# A minibinder against a Rhodobacterales NYN domain

The target, an NYN domain-containing protein from Rhodobacterales: MNKASQKGFGLRVADRTVLMIDGASTAAASRAVGWTLDFKKLRKVVQEQTHLVRARYFSLAASKIEDGEDGAERALKGLLDFLAYNGFVVDTRFVRPYDDGSGRTRLRGSMAVSIALKLVSDSPRIDHILLFTGDGSLAPAVEEAQRIGARVTVVGTMKGDNVSDGLRRQADFFVELDDLRDQIERERT

The starting 64-residue minibinder: MDERYRELEKAIDRLLDAKTKEEFNKYKAEIREEFGHLGQILLALIKEKYGKEMIEKGLLDFDD

The predicted pose of the binder on its target:
Amino acid sequence: MNKASQKGFGLRVADRTVLMIDGASTAAASRAVGWTLDFKKLRKVVQEQTHLVRARYFSLAASKIEDGEDGAERALKGLLDFLAYNGFVVDTRFVRPYDDGSGRTRLRGSMAVSIALKLVSDSPRIDHILLFTGDGSLAPAVEEAQRIGARVTVVGTMKGDNVSDGLRRQADFFVELDDLRDQIERERT
Amino acid sequence: MDERYRELEKAIDRLLDAKTKEEFNKYKAEIREEFGHLGQILLALIKEKYGKEMIEKGLLDFDD
Repeated sequence: MNKASQKGFGLRVADRTVLMIDGASTAAASRAVGWTLDFKKLRKVVQEQTHLVRARYFSLAASKIEDGEDGAERALKGLLDFLAYNGFVVDTRFVRPYDDGSGRTRLRGSMAVSIALKLVSDSPRIDHILLFTGDGSLAPAVEEAQRIGARVTVVGTMKGDNVSDGLRRQADFFVELDDLRDQIERERT
Repeated sequence: MDERYRELEKAIDRLLDAKTKEEFNKYKAEIREEFGHLGQILLALIKEKYGKEMIEKGLLDFDD
């Protein structure tokens, strides 16, 4: 039996649980599975099944947006504001945009260090961390969270190589994002 | 404790901005010495995430 798969989130009512969402990695997974997550609905579903202590969302953001910046940057800031009003602690690194030579403005950097630090710092007195990411560089921090005493469930997708094998092996459980569609998909209307 | 984590984040940023192998190795050693086990966890993360880039920049040798 594949250790990395389980039905649903594997949540226990009495567990103290932290939800952590790697914004960039989860967006990539969403594109790979072809549907958009509703993070407010996700938080609600988790809160109904366990003692949700904290919900975190990790994202890069532009440190300054010029008038007339493209809609993608504006949409990201809107999402971060929405999350902050809807029960998420939003951890943001502000970075200066750069031109990658294609004429597009991009954000350089990663939230991986920030996520790793929160995996370690949140783990005392937490039973379960539900971690939305595919980033294999987090495996050492997942191992440390487990050593401290937290179970770690990684949520991501095997589609498009969006989750590291090393991360899946390290996690206590792996949940395929596509299996959660009925619970957390954003409604179109 | 949050201040220590912020200091470590800044130390990692300094490491990633190193311009020479000497600077890179100095900053790596400082992280290992000052932050102990947590520093080692983040250095392992940096190697996995950025190791190829650092080799291309001449900051690490091929065995990294």

The site lay mainly on two target helices, one carrying Ala112, Val113, Ala116, Leu117 and Val120, the other Ser137, Pro140 and Ala141. Around this largely nonpolar patch stood the target's Arg93, Asp135, Glu144 and Arg147. Every target residue discussed is numbered 93 or higher, so lower numbers belong to the binder.

The binder laid helix 3 across the patch through Leu38, Ile41, Leu42, Ala44 and Leu45. His37 hydrogen-bonded to Glu144, and Lys49 formed a salt bridge with Asp135. From helix 1, Tyr5 and Glu9 leaned on Leu117, Glu9 hydrogen-bonded to Ser114, and Asp13 paired with Arg93.

All structures and changes in binding were computed, and none was checked by experiment. Each round was compared with the parent, the best design up to that point.

## The middle of helix 3

Round 1 made I41D/L45N, and computed binding fell steeply. In the parent, Ile41 had rested on the target's Pro140, Ala141 and Glu144, and Leu45 on Ala112, Val113 and Ser137. The variant had no reliable docked position. Polar groups are costly to bury, and an aspartate near Glu144 would probably add repulsion.

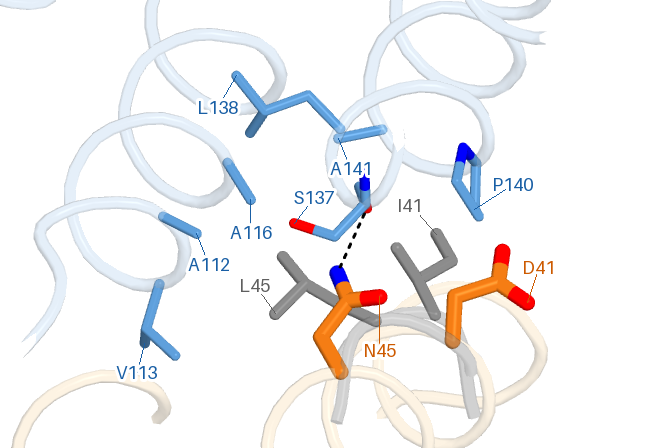
I41D/L45N near the target's Val113, Ser137, Pro140 and Ala141, with old side chains gray, new ones orange and target residues blue. Each close-up shows one of several predicted models, with close polar atoms joined by dashes; the text goes by what most predictions agree on, which may be fewer bonds.

Round 2 made L45V. Computed binding went up, and the variant became the parent. Valine traded leucine's partners for the target's Ala116 and Pro140. Ile12 reached Val113 and Glu48 reached Pro140, although Leu38 left Leu117, Ile41 left Pro140 and Lys49 left Ser110. The smaller side chain seems to have let the binder settle differently.

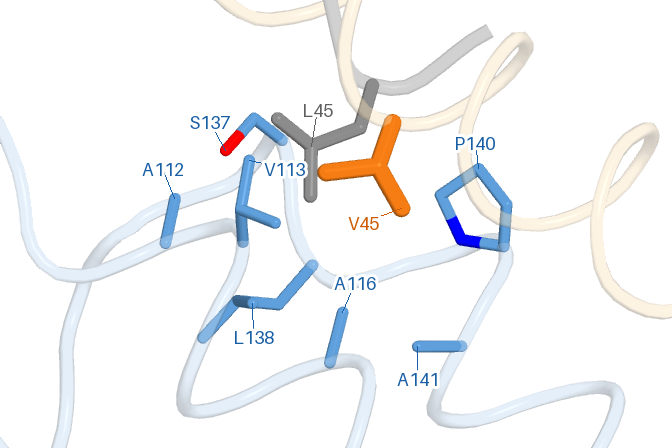
L45V among the target's Ala112, Val113, Ala116, Ser137 and Pro140.

In round 3, V45I sent computed binding down. Isoleucine lay against Ala112 and Ser137, much as leucine had, and the binder shifted. Ile41 regained Pro140, but Ala44 and Glu48 lost it, and Glu9 lost its hydrogen bond to Ser114. Since valine and isoleucine both branch at the beta carbon, valine's advantage was probably its size.

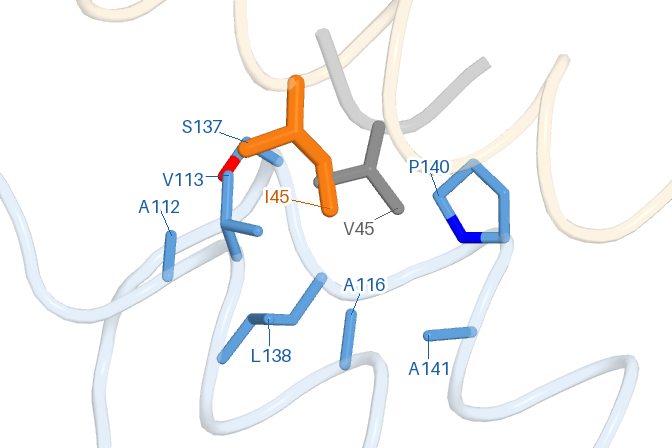
V45I with the target's Ala112, Ala116, Ser137 and Pro140.

## The polar rim

H37E, in round 4, lowered computed binding. Histidine had both touched and hydrogen-bonded to the target's Glu144. Glutamate found a salt bridge with Arg147, but it also put a negative charge beside Glu144, and the new pairing apparently could not pay for the repulsion and the lost bond. Nearby, Leu38 recovered Leu117, and Leu42 swapped Val113 for Ala116.

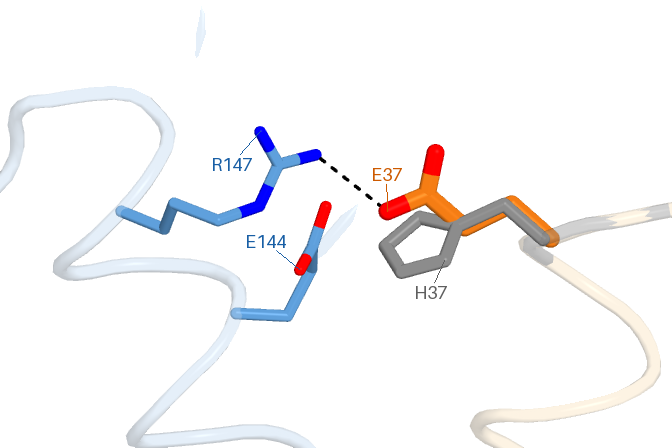
H37E beside the target's Glu144 and Arg147.

Round 5 combined Y5F/E9D/L42V/A44E, and computed binding went down. Phe5 kept tyrosine's contacts with Leu117 and Ser121, and Glu44 still lay on Pro140. The parent's Glu9 had reached Arg93, Ser114 and Leu117, whereas the shorter aspartate held only the Arg93 salt bridge. Val42 kept Leu117 but let go of Val113. Either shortening could have mattered.

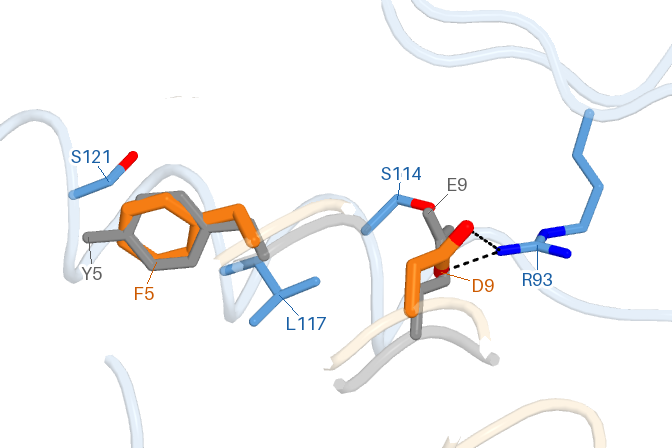
E9D and Y5F with the target's Arg93, Ser114, Leu117 and Ser121.

With I41A/K49I in round 6, computed binding dropped sharply. Ala41 still touched Glu144 but no longer Ala141. Ile49 kept Ala112, giving up Ser137 and the salt bridge to Asp135. The binder moved, and Tyr5 picked up Val120 and Pro124 while Glu9 parted from Ser114, Ile12 from Val113 and Asp13 from Arg93. Weakening helix 3's hold seems to have unseated helix 1 too.

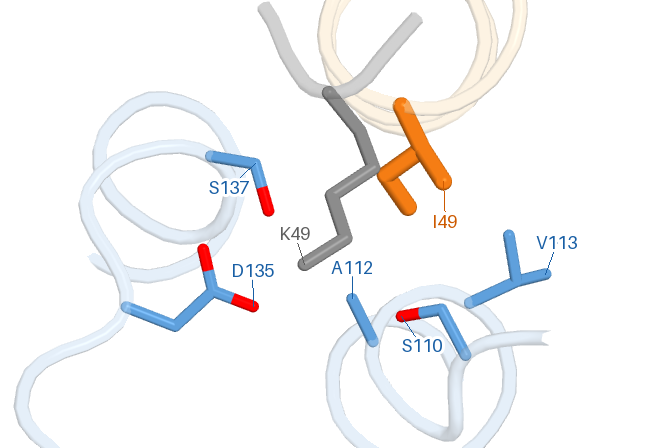
K49I near the target's Ala112, Asp135 and Ser137.

## Positions 41 to 44 and their surroundings

Round 7 made I41V/L42M, which raised computed binding and gave the next parent. Val41 touched only Glu144, having lost Ala141. The flexible Met42 kept leucine's contacts with Val113 and Leu117 and added Ala116. Fuller coverage of that nonpolar surface was a plausible cause, though neither mutation was tested alone.

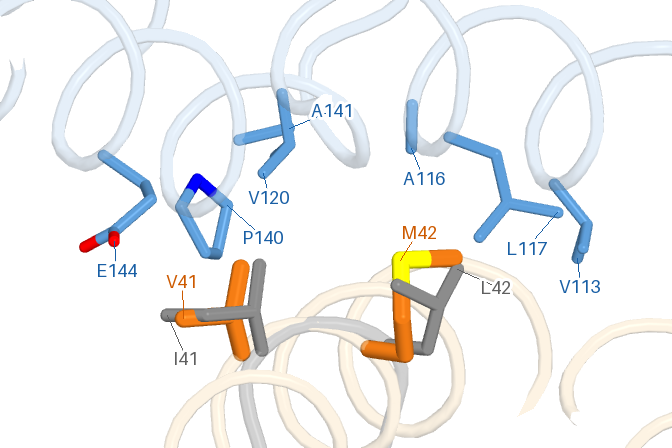
I41V/L42M against the target's Val113, Ala116, Leu117, Ala141 and Glu144.

Computed binding went far down with round 8's E9D/V41A/E48V/Y50F. Asp9 again held Arg93 without Ser114 or Leu117. Val48 kept Ser137 but lost Pro140, and Phe50, like the tyrosine, only grazed the target. Ala41 remained against Glu144 and Val45 gained Ala141, yet His37 lost Glu144 altogether. The damage was spread too widely to assign to one mutation.

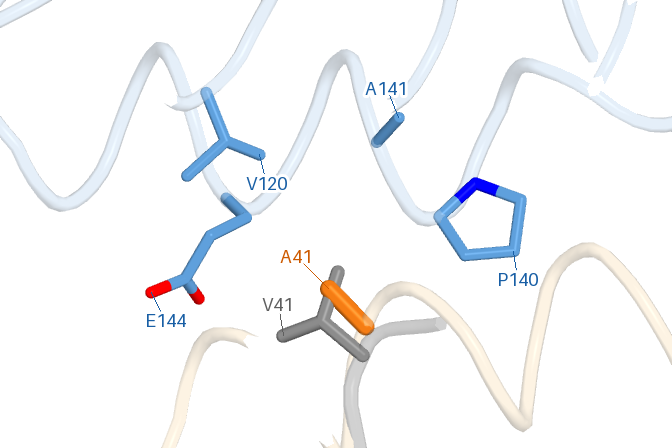
V41A near the target's Val120, Pro140, Ala141 and Glu144.

Round 9, R6K/A44S, left computed binding essentially unchanged, and the parent was retained. Neither arginine nor lysine at position 6 had a lasting contact with the target. Serine, only slightly larger than alanine, sat on Pro140 in the same way.

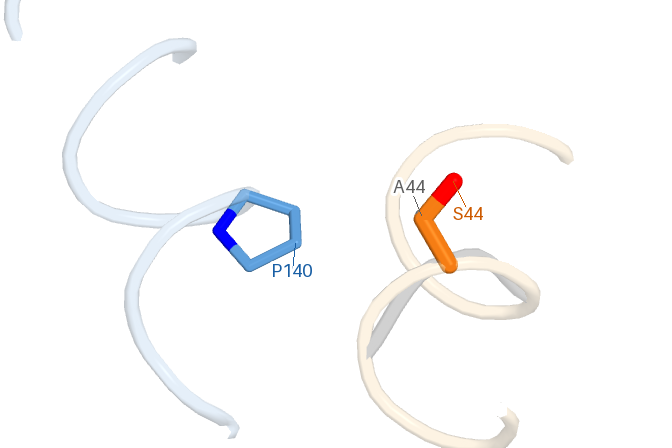
A44S beside the target's Pro140.

Round 10 introduced E9S/I31L/V41D/K49F, and computed binding plunged. No trustworthy complex emerged, so only the parent's contacts offered clues. Ile31, in helix 2, had made no regular contact with the target. The other mutations removed the side chains that paired with Arg93 and Asp135 and again placed an acid where it would face Glu144.

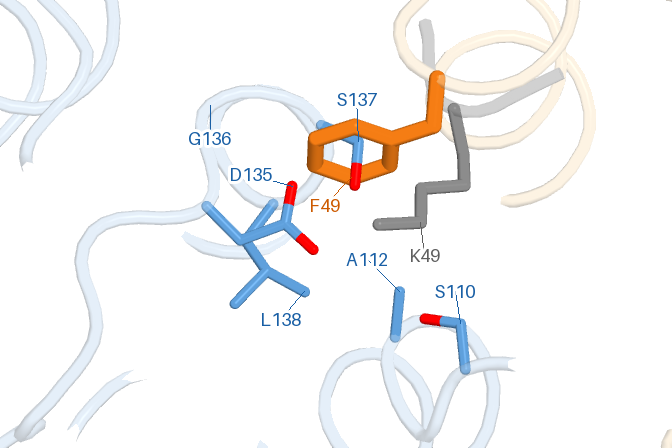
K49F, with the variant overlaid on the parent's pose, near the target's Ala112, Asp135 and Ser137.

## The Ser137–Pro140 surface and its neighbours

In round 11, E33R/M42I/I46V/E48L took computed binding up, and all four mutations were carried forward. Position 33 stayed clear of the target, and position 46 still just brushed Val113. Ile42 kept Ala116 and Leu117 but lost Val113, while Val45 gained Ser137. Leu48 covered Ser137 and Pro140 as glutamate had. A hydrocarbon side chain may suit the proline ring better, but the contacts did not single out a cause.

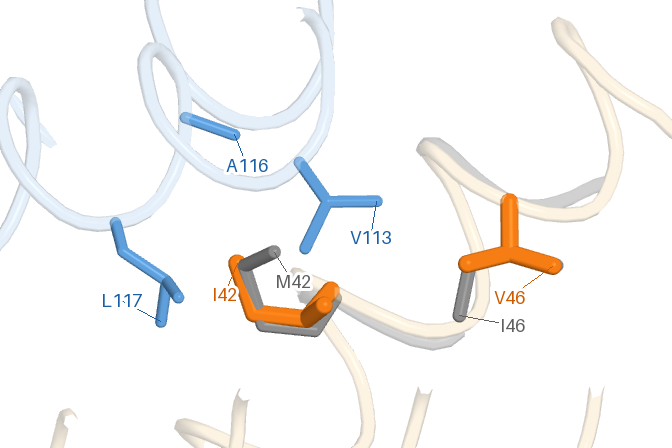
M42I and I46V with the target's Val113, Ala116 and Leu117.

Round 12 tried Y5F/E9Q/V41A/L48M, and computed binding went down a long way. Met48 preserved leucine's contacts, and Phe5 added Val120 to Ser121. The uncharged Gln9 stayed on Leu117 but lost Arg93 and Ser114, and Ile12 came off Val113. Ala41 still touched Glu144, but His37 left it for Arg147. As in round 8, alanine at position 41 coincided with the loss of the histidine's hydrogen bond.

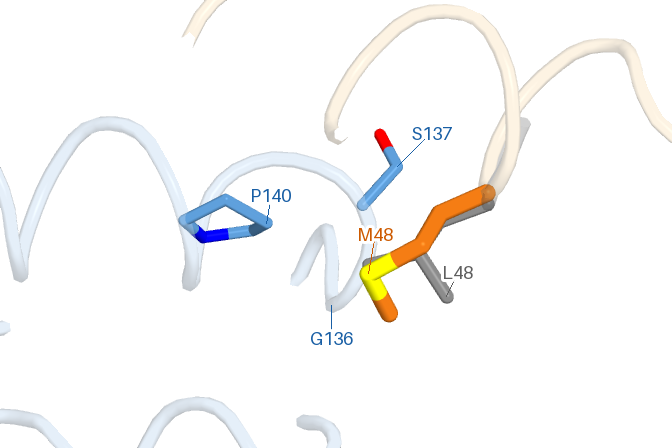
L48M against the target's Gly136, Ser137 and Pro140.

N25D/I42M, in round 13, made no appreciable difference to computed binding and was not kept. Position 25, in helix 2, did not engage the target. Methionine restored the Val113 contact, while Val45 lost Ser137. Isoleucine and methionine thus looked interchangeable here, suggesting that round 11 owed its gain to the other mutations.

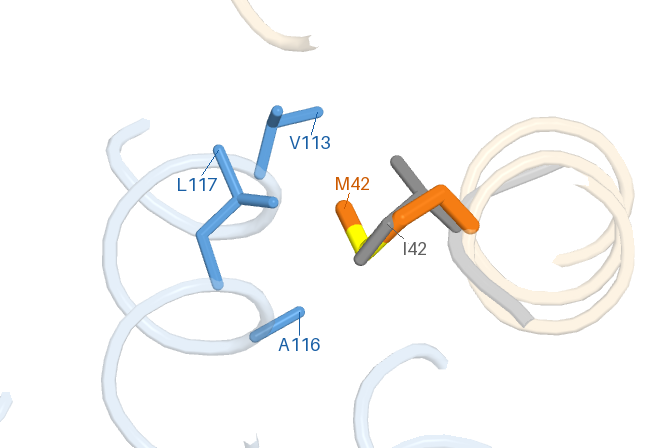
I42M with the target's Val113, Ala116 and Leu117.

Round 14 tested A44S alone, and computed binding held level, so the parent stood. Ser44 met Pro140 as alanine had. In agreement with round 9, a small polar group appeared to be tolerated there without benefit.

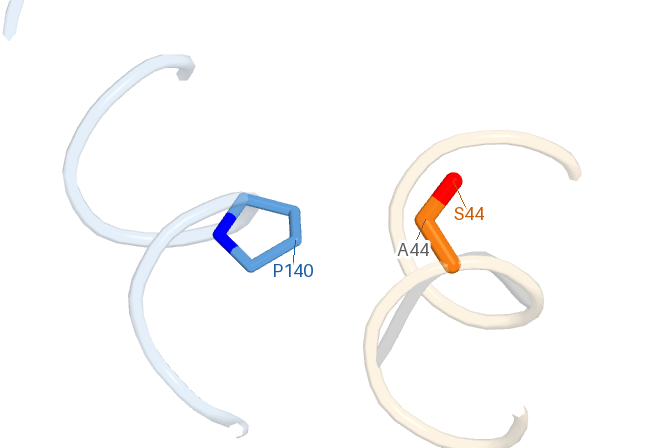
A44S next to the target's Pro140.

Round 15 made Y5W/L8N/D13G/L48I, and computed binding fell heavily. Ile48 retained Ser137 and Pro140, and Val41 gained Ala141, but His37 lay less closely against Glu144. In helix 1, Trp5 touched Leu117 instead of Ser121, and Asn8 brought a polar amide to Leu117 in place of leucine. Gly13 lost the salt bridge to Arg93, and Glu9's went too. Glycine may also have loosened the helix itself.

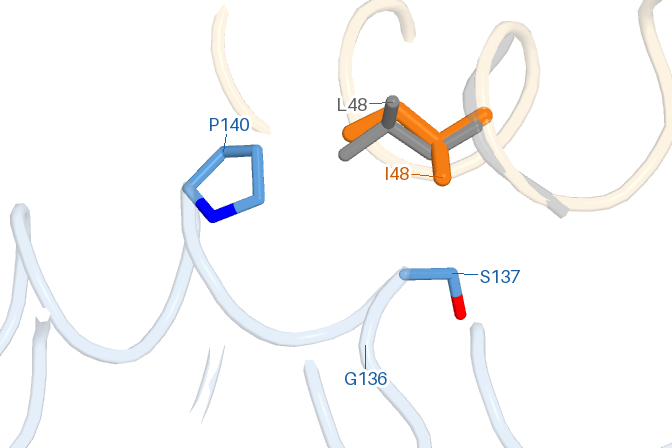
L48I by the target's Gly136, Ser137 and Pro140.

## What the target wants

The best design was the one from round 11, which differed from the start by E33R/I41V/L42I/L45V/I46V/E48L. Its computed binding was far higher, and its interface was predicted with confidence.

Its sequence: MDERYRELEKAIDRLLDAKTKEEFNKYKAEIRREFGHLGQVILAVVKLKYGKEMIEKGLLDFDD

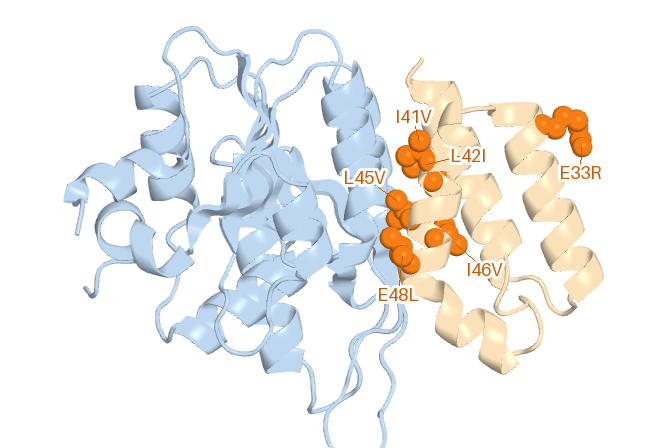
The final complex, with the target pale blue, the binder pale orange and the side chains that differ from the start as orange spheres.

The predictions favored a nonpolar face on helix 3, sized to fit. The clearest preference was at position 45, where valine, lying on the target's Ala116, Ser137 and Pro140, outperformed both leucine and isoleucine. Position 42 took isoleucine or methionine against Ala116 and Leu117, and position 44 took alanine or serine against Pro140. The best design also had valine at 41 and leucine at 48, though neither was tested alone. Every variant with alanine or aspartate at 41 was predicted to bind far worse, always alongside other mutations.

Around that face, the predictions favored keeping His37 for the target's Glu144, Lys49 for Asp135, Asp13 for Arg93, and Glu9, with the length and charge to engage both Arg93 and Ser114. Tyr5, Leu8, Ile12 and Leu38 completed the packing on the target's Val113–Ser121 stretch. Among these positions only 37 was mutated by itself, so the rest of the evidence was indirect. The changes to avoid were an acid facing Glu144, extra bulk at position 45 and, less certainly, polar groups in the middle of the patch or the loss of the salt bridges at its rim.